# Side-chain changes in a minibinder against an Acidianus dioxygenase beta subunit

The site on the beta subunit of an Acidianus aromatic-ring-hydroxylating dioxygenase posed a mixed chemical problem. Leucine, isoleucine, valine and tyrosine lay among lysine, arginine and aspartate, so a binder had to cover nonpolar surface while accommodating nearby charges. All structures and binding changes described here came from computational prediction, and none was observed experimentally.

Target sequence (possibly one domain of the protein): MQSLENIEMYLNYDKNEVSENEYIKIVRFLNREAELLEYHNYIDWLDLLHPDMEYIVLVRELKDKKDKSMSNGLVIYDKINTIKIKIDRLNSNDAWSDNPPSVSKYLITNTLAYNFLDYYLARSNVLFIKYRSTDLMYLSYKRVDIISKNMKLVKRIVLPDVHSINLQDLTYFL

Starting binder, 72 residues: GAEEYFRVWEEVGDIVAEAVQRGERIDIEAILALIRPSDLRAALLRALLLQFGDFLSPEDREAARRELRELQ

Predicted structure:
């Protein structure tokens, strides 16, 4: 896996800012993509993904000598086929057919966008909120999106701000 | 470290995705054989159960849970 060294580069990339018109196009794409996830429209969401899509979630490792049960960081690395089976699972869940949908929101803020090789690189802060009845979950994270010039998501890197993460938070696409 | 986790998880994901796409039972023994040698096997077992548990039979979920319990 070569992407850990590349991940640091993506997180710190700051060259060749996009034009104002490109910036608006990128932000509109990210907002529309998030709306599809909020409404659980995974079929249309999948159409926004490049066939070479890589979805990566990195959790920072905690060094806490007082809590022996703390795990090393959990990472997700999903390619398009794994994403598809997770979508199939989400679509086959009877909760959508028999219950009101849970409320999900993606608050995407502080986006900076750059020309990166033949792609766009967008870096954002995101607050993901999900609640159902009386349960509330939220997760803030840094996110890097590599987007093709024809507006397909090629890579998403998620870096949660917490040092320890609830694994249930990782069952959703972030 | 993290590179080992990524490598093993990608292989696990491939096994799961191929079986699900073919309508076949997931080869849990192949998955566990990939996980057992890893220094990160507890994290991989937890991820397996959380991310793919609904695709496993009850017996296969219990096999993975048993291995996780023996590590803790």
């Amino acid at each position: 896996m070569q992407s850990l060294e590349n991940i640091e580069m993506y997180l710190n990339y700051d060259k060749n800012e996009v034009s104002e018109n490109e910036y608006i196009k990128i932000v509109r794409f990210l907002n529309r993509e998030a709306e599809l996830l909020e409404y659980h429209n995974y079929i249309d969401w999948l159409d926004l993904l490049h066939p070479d899509m890589e979805y990566i979630v990195l959790v920072r490792e905690l060094k806490d000598k007082k809590d022996k049960s703390m795990s090393n960081g959990l990472v997700i690395y999903d390619k398009i086929n794994t994403i598809k089976i997770k979508i199939d699972r989400l679509n086959s869940n009877d909760a959508w057919s028999d219950n009101p949908p849970s409320v999900s929101k993606y608050l995407i803020t502080n986006t900076l966008a750059y020309n990166f090789l033949d792609y766009y690189l967008a870096r954002s802060n995101v607050l993901f909120i999900k609640y159902r009845s009386t349960d509330l979950m939220y997760l803030s994270y840094k996110r890097v999106d590599i987007i093709s010039k024809n507006m397909k998501l090629v890579k998403r890197i998620v870096l949660p701000d917490v040092h320890s993460i609830n694994l249930q938070d990782l069952t959703y696409f972030l | 470290g993290a590179e080992e986790y990524f490598r093993v998880w990608e292989e696990v994901g491939d096994i799961v995705a191929e079986a699900v796409q073919r309508g076949e039972r997931i080869d849990i023994e192949a998955i566990l054989a990939l996980i057992r040698p890893s220094d990160l096997r507890a994290a991989l077992l937890r991820a397996l159960l959380l991310q793919f548990g609904d695709f496993l039979s009850p017996e296969d979920r219990e096999a993975a849970r048993r291995e996780l319990r023996e590590l803790q």

Each trial mutated the baseline, meaning the best binder up to that point, and was compared with it.

## Trial 1: W9M

Binder W9, in helix 1, lay against target Y77. The methionine variant ranked about level with the baseline and was not kept. M9 held no stable target contact and the binder adopted a different pose, which made the value of the lost ring hard to judge.

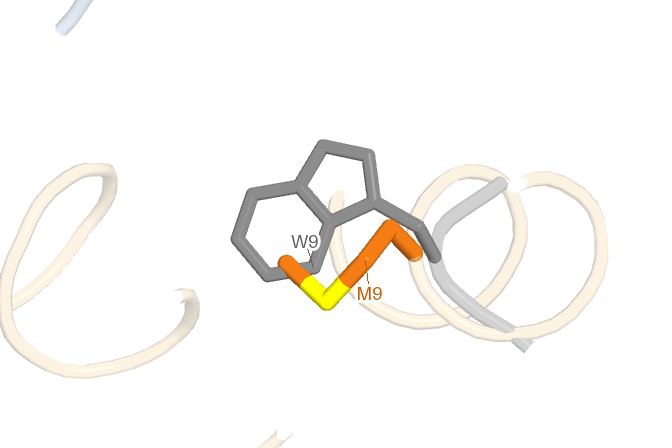
W9M with the old binder laid onto the new pose, old side chain gray and new orange; target residues, blue in the close-ups, are too distant to appear here. Here and below, any dashes link polar atoms that lie close in one sampled model; the text follows the consensus of the predictions, so the two can differ.

## Trial 2: F52Y

In helix 3, binder F52 packed against target T82 and I85. Tyrosine gave a predicted gain, and F52Y entered the baseline. Y52 hydrogen-bonded to target D78 and rested on K86, while the pose shifted and binder F6 left target I56. A ring tipped with a hydroxyl probably suited this boundary between nonpolar and charged surface.

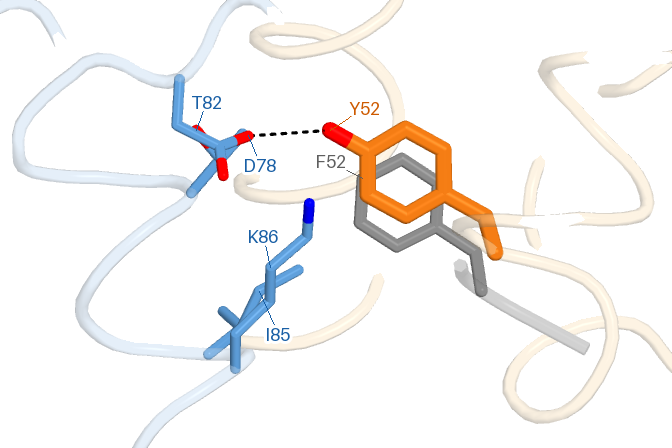
F52Y with target D78, T82, I85 and K86.

## Trial 3: E10K

Binder E10, in helix 1, touched target Y77 and K79 and formed a salt bridge with the latter. Lysine was predicted to weaken binding. The variant had no reliable pose, plausibly because the charge reversal turned attraction to K79 into repulsion.

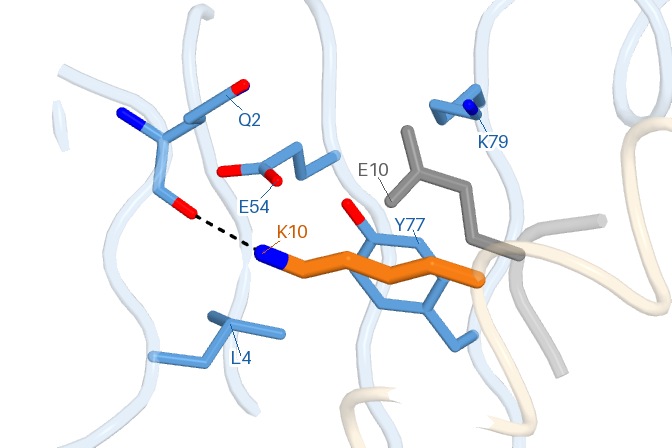
E10K with target Q2, L4, E54, Y77 and K79.

## Trial 4: A17W

The methyl group of binder A17, in helix 1, met target N81 and I85. With tryptophan the design ranked far lower and could not be placed with confidence. The indole was probably too large for the space between the helices.

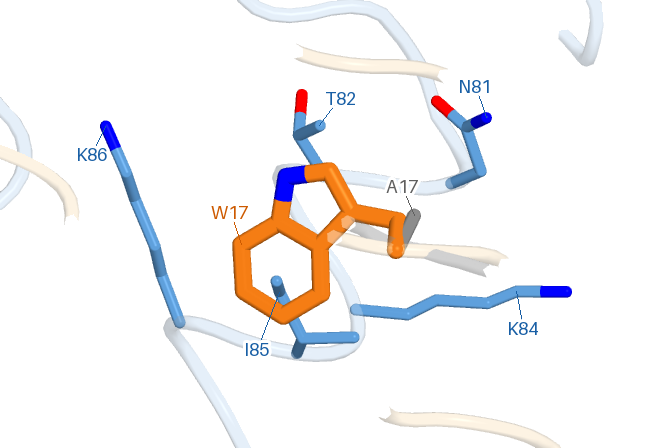
A17W laid onto the earlier design's pose, with target N81, T82, K84, I85 and K86.

## Trial 5: Q51F

Binder Q51, in helix 3, lay against target I76. Phenylalanine brought a large predicted loss, and no dependable pose emerged. In the starting design this glutamine had also hydrogen-bonded to target K86, suggesting a polar niche ill suited to a bulky hydrocarbon ring.

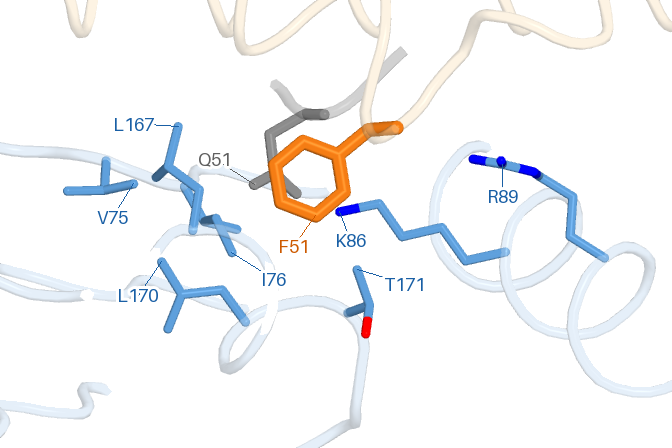
Q51F with target V75, I76, K86, R89, L167, L170 and T171.

## Trial 6: A43I

Binder A43, in helix 3, had no persistent target contact. Isoleucine left the ranking essentially unchanged and was not retained. I43 reached target N72, and binder F6 gained contact with target L4. Nonpolar packing against a polar amide may have been worth little.

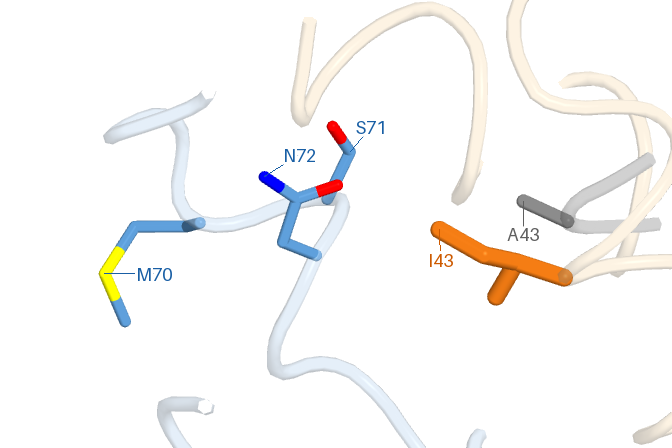
A43I with target M70, S71 and N72.

## Trial 7: E3Q and Y52L

Binder E3, in helix 1, only grazed target S3, whereas Y52 bonded to target D78 and leaned on K86. The double mutant ranked far below the baseline and lacked a trustworthy pose. Removal of the tyrosine ring and hydroxyl seemed the likelier cause, although neither mutation was tested alone.

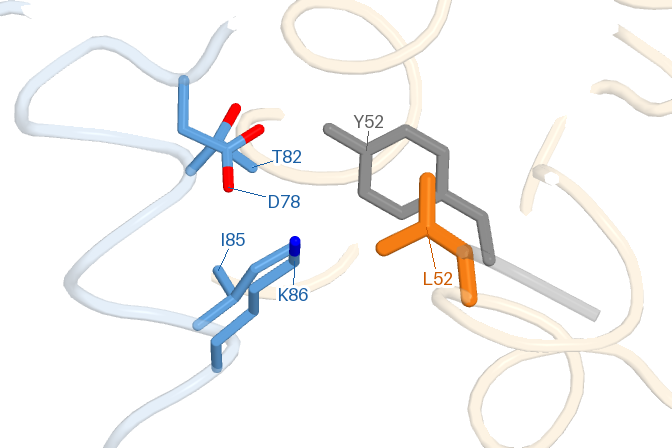
Y52L with target D78, T82, I85 and K86.

## Trial 8: V20I

Binder V20, in helix 1, packed against target I85. Isoleucine was predicted to weaken binding sharply, and the pose became uncertain. One extra carbon may have crowded a close fit, but the contacts did not explain so large an effect.

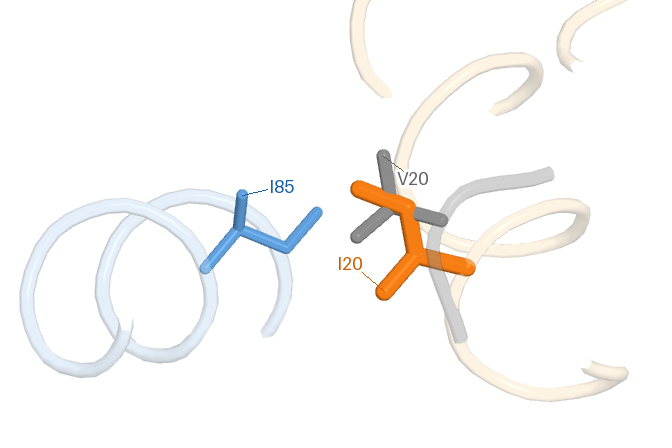
V20I with target I85.

## Trial 9: G13Q

Binder G13, in helix 1, made only glancing contact with target N81 and T82. The glutamine variant ranked much lower, with no well-defined placement. Having no side chain probably let this part of the helix approach the target closely.

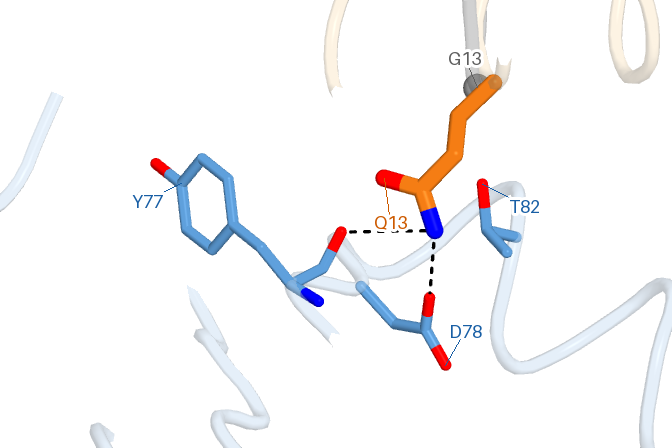
G13Q with target Y77, D78 and T82.

## Trial 10: L50Y

Binder L50, in helix 3, rested on target L167. Tyrosine produced a predicted loss. Y50 still touched L167 but found no further partner, so its flat, polar-tipped ring may have matched this aliphatic spot less well.

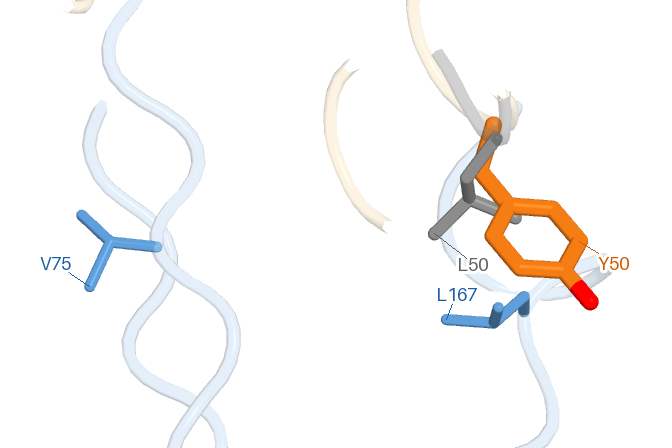
L50Y with target V75 and L167.

## Trial 11: A2V and Q51M

Binder A2, in helix 1, contacted target L4, and Q51 contacted target I76. Together the mutations caused a large predicted loss and left no credible pose. Like phenylalanine, methionine lacked the glutamine amide, consistent with a need for hydrogen bonding at position 51. Crowding by valine could also have contributed.

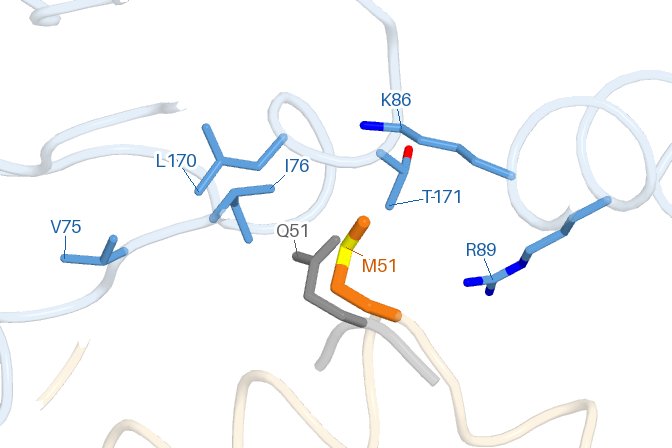
Q51M with target V75, I76, K86, R89, L170 and T171.

## Trial 12: Y5W

Binder Y5, in helix 1, lay on target L74. The tryptophan variant ranked higher and became the baseline. W5 covered target G73 as well as L74, binder W9 gained a hydrogen bond to the L74 backbone, and binder V16 reached target I85. The broader ring probably seated helix 1 better against this loop.

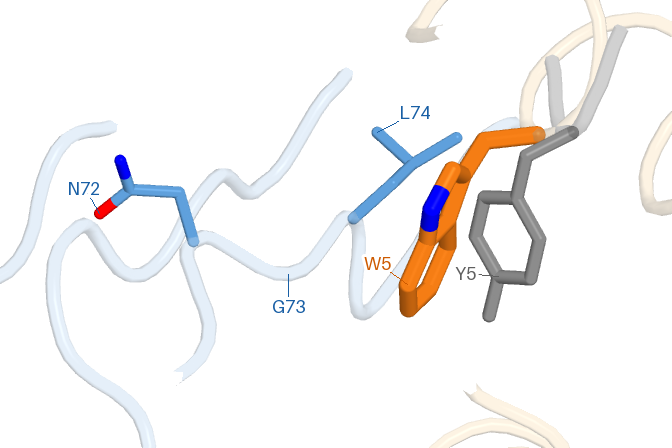
Y5W with target N72, G73 and L74.

## Trial 13: W5F and L40Y

Binder W5 covered target G73 and L74, while L40, in a binder loop, had no lasting target contact. The pair was predicted to weaken binding greatly. Neither new ring engaged the target steadily, and the pose shifted. Binder W9 left L74 and bonded to the target Y77 backbone, and binder V16 lost I85. The smaller ring at position 5 was a plausible cause, but it was not separated from L40Y.

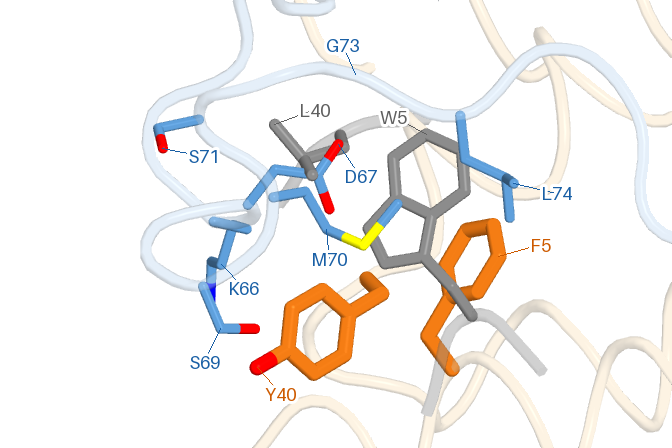
W5F and L40Y with target K66, D67, S69, M70, S71, G73 and L74.

## Trial 14: A47F

Binder A47, in helix 3, just brushed target V75. Phenylalanine ranked far lower and yielded no secure pose. The light contact had probably reflected a narrow gap with no room for a ring.

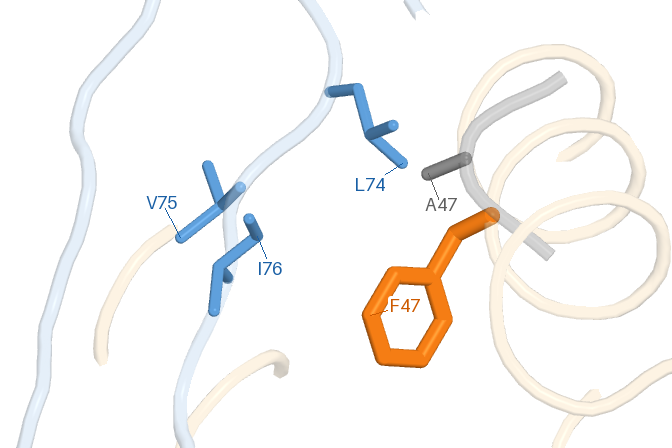
A47F with target L74, V75 and I76.

## Trial 15: D54P

Binder D54, in helix 3, lay against target R89. A large predicted loss followed its replacement by proline. P54 still touched R89, but binder W5 lost target G73, and binder W9 traded its L74 contacts for a bond to the Y77 backbone. Proline removed a negative charge beside the arginine and may also have distorted the helix.

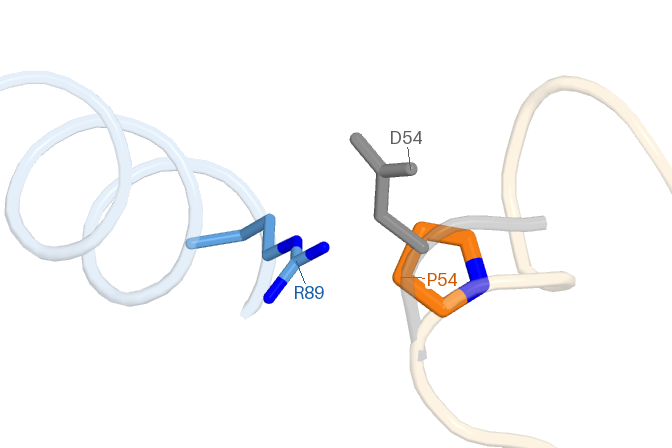
D54P with target R89.

## Trial 16: Q72E

Binder Q72, the C-terminal residue, made no consistent target contact. Glutamate ranked about the same and was not adopted. E72 likewise found no stable partner, which probably made its charge unimportant, although binder F6 gained contact with target I7.

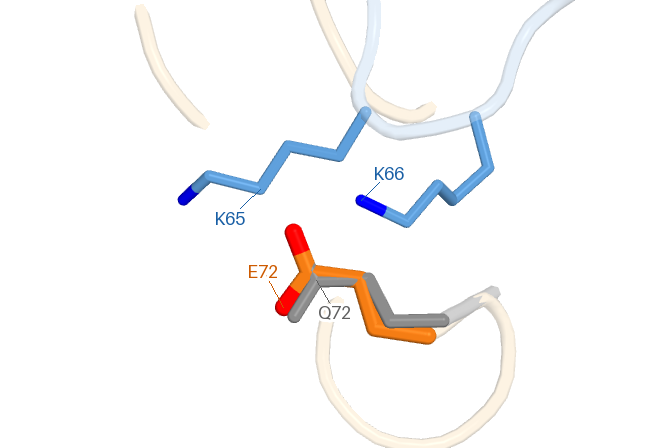
Q72E with target K65 and K66.

## Trial 17: W9M and R41P

Binder W9 packed on target L74 and Y77 and bonded to the L74 backbone. R41, at the start of binder helix 3, had no steady target partner. The combination ranked far higher and became the baseline.

M9 retained only Y77, and P41 did not engage the target. Binder W5 lost G73 but spread across target V75, I76 and Y77, while binder F6 and V16 lost target S3 and I85, respectively. The slimmer methionine may have made room for W5, which was absent when W9M proved neutral in trial 1. Proline may also have stabilized the first turn of its helix. Neither mutation was isolated on this baseline.

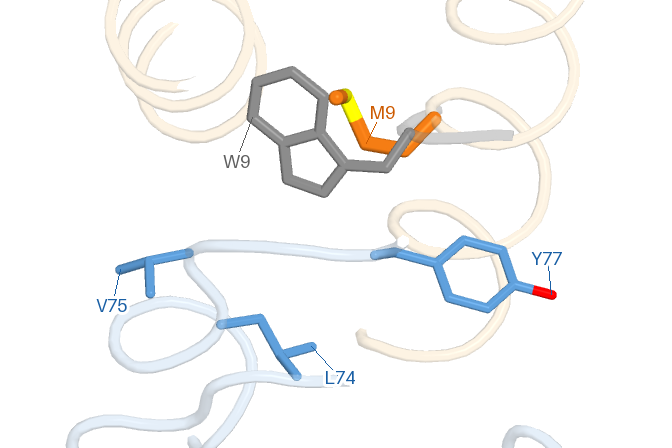
W9M with target L74, V75 and Y77.

## Final design and the preferences of the site

The best design carried Y5W, W9M, R41P and F52Y. It ranked far above the starting binder, with a confidently predicted interface.

Final sequence: GAEEWFRVMEEVGDIVAEAVQRGERIDIEAILALIRPSDLPAALLRALLLQYGDFLSPEDREAARRELRELQ

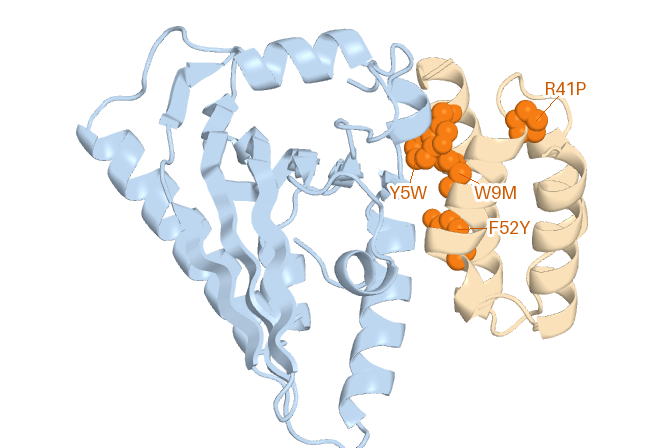
The final complex, with the target pale blue, the binder pale orange and side chains differing from the start as orange spheres.

The predictions favored broad nonpolar coverage of target L74 through Y77, supplied by binder W5 with F6 and M9 alongside. Methionine at position 9 belonged to a gain only in the company of W5 and P41. Compact aliphatic residues suited the other nonpolar patches: binder A17 and V20 against target I85, and L50 against L167 and L170. Binder F55 spanned target I85, K86 and R89.

At the polar positions, the predictions favored an acid at binder position 10, facing target K79, and aspartate over proline at 54, beside R89. They also favored glutamine at 51, whose final hydrogen bonds reached target K86 and the backbone of V75 and Y77. Tyrosine was preferred at 52, although it finally packed on target T82 without its earlier bond to D78.

The changes to avoid were added bulk at binder positions 13, 17, 20, 47 and 50, a positive charge at 10, a nonpolar replacement at 51 and proline at 54.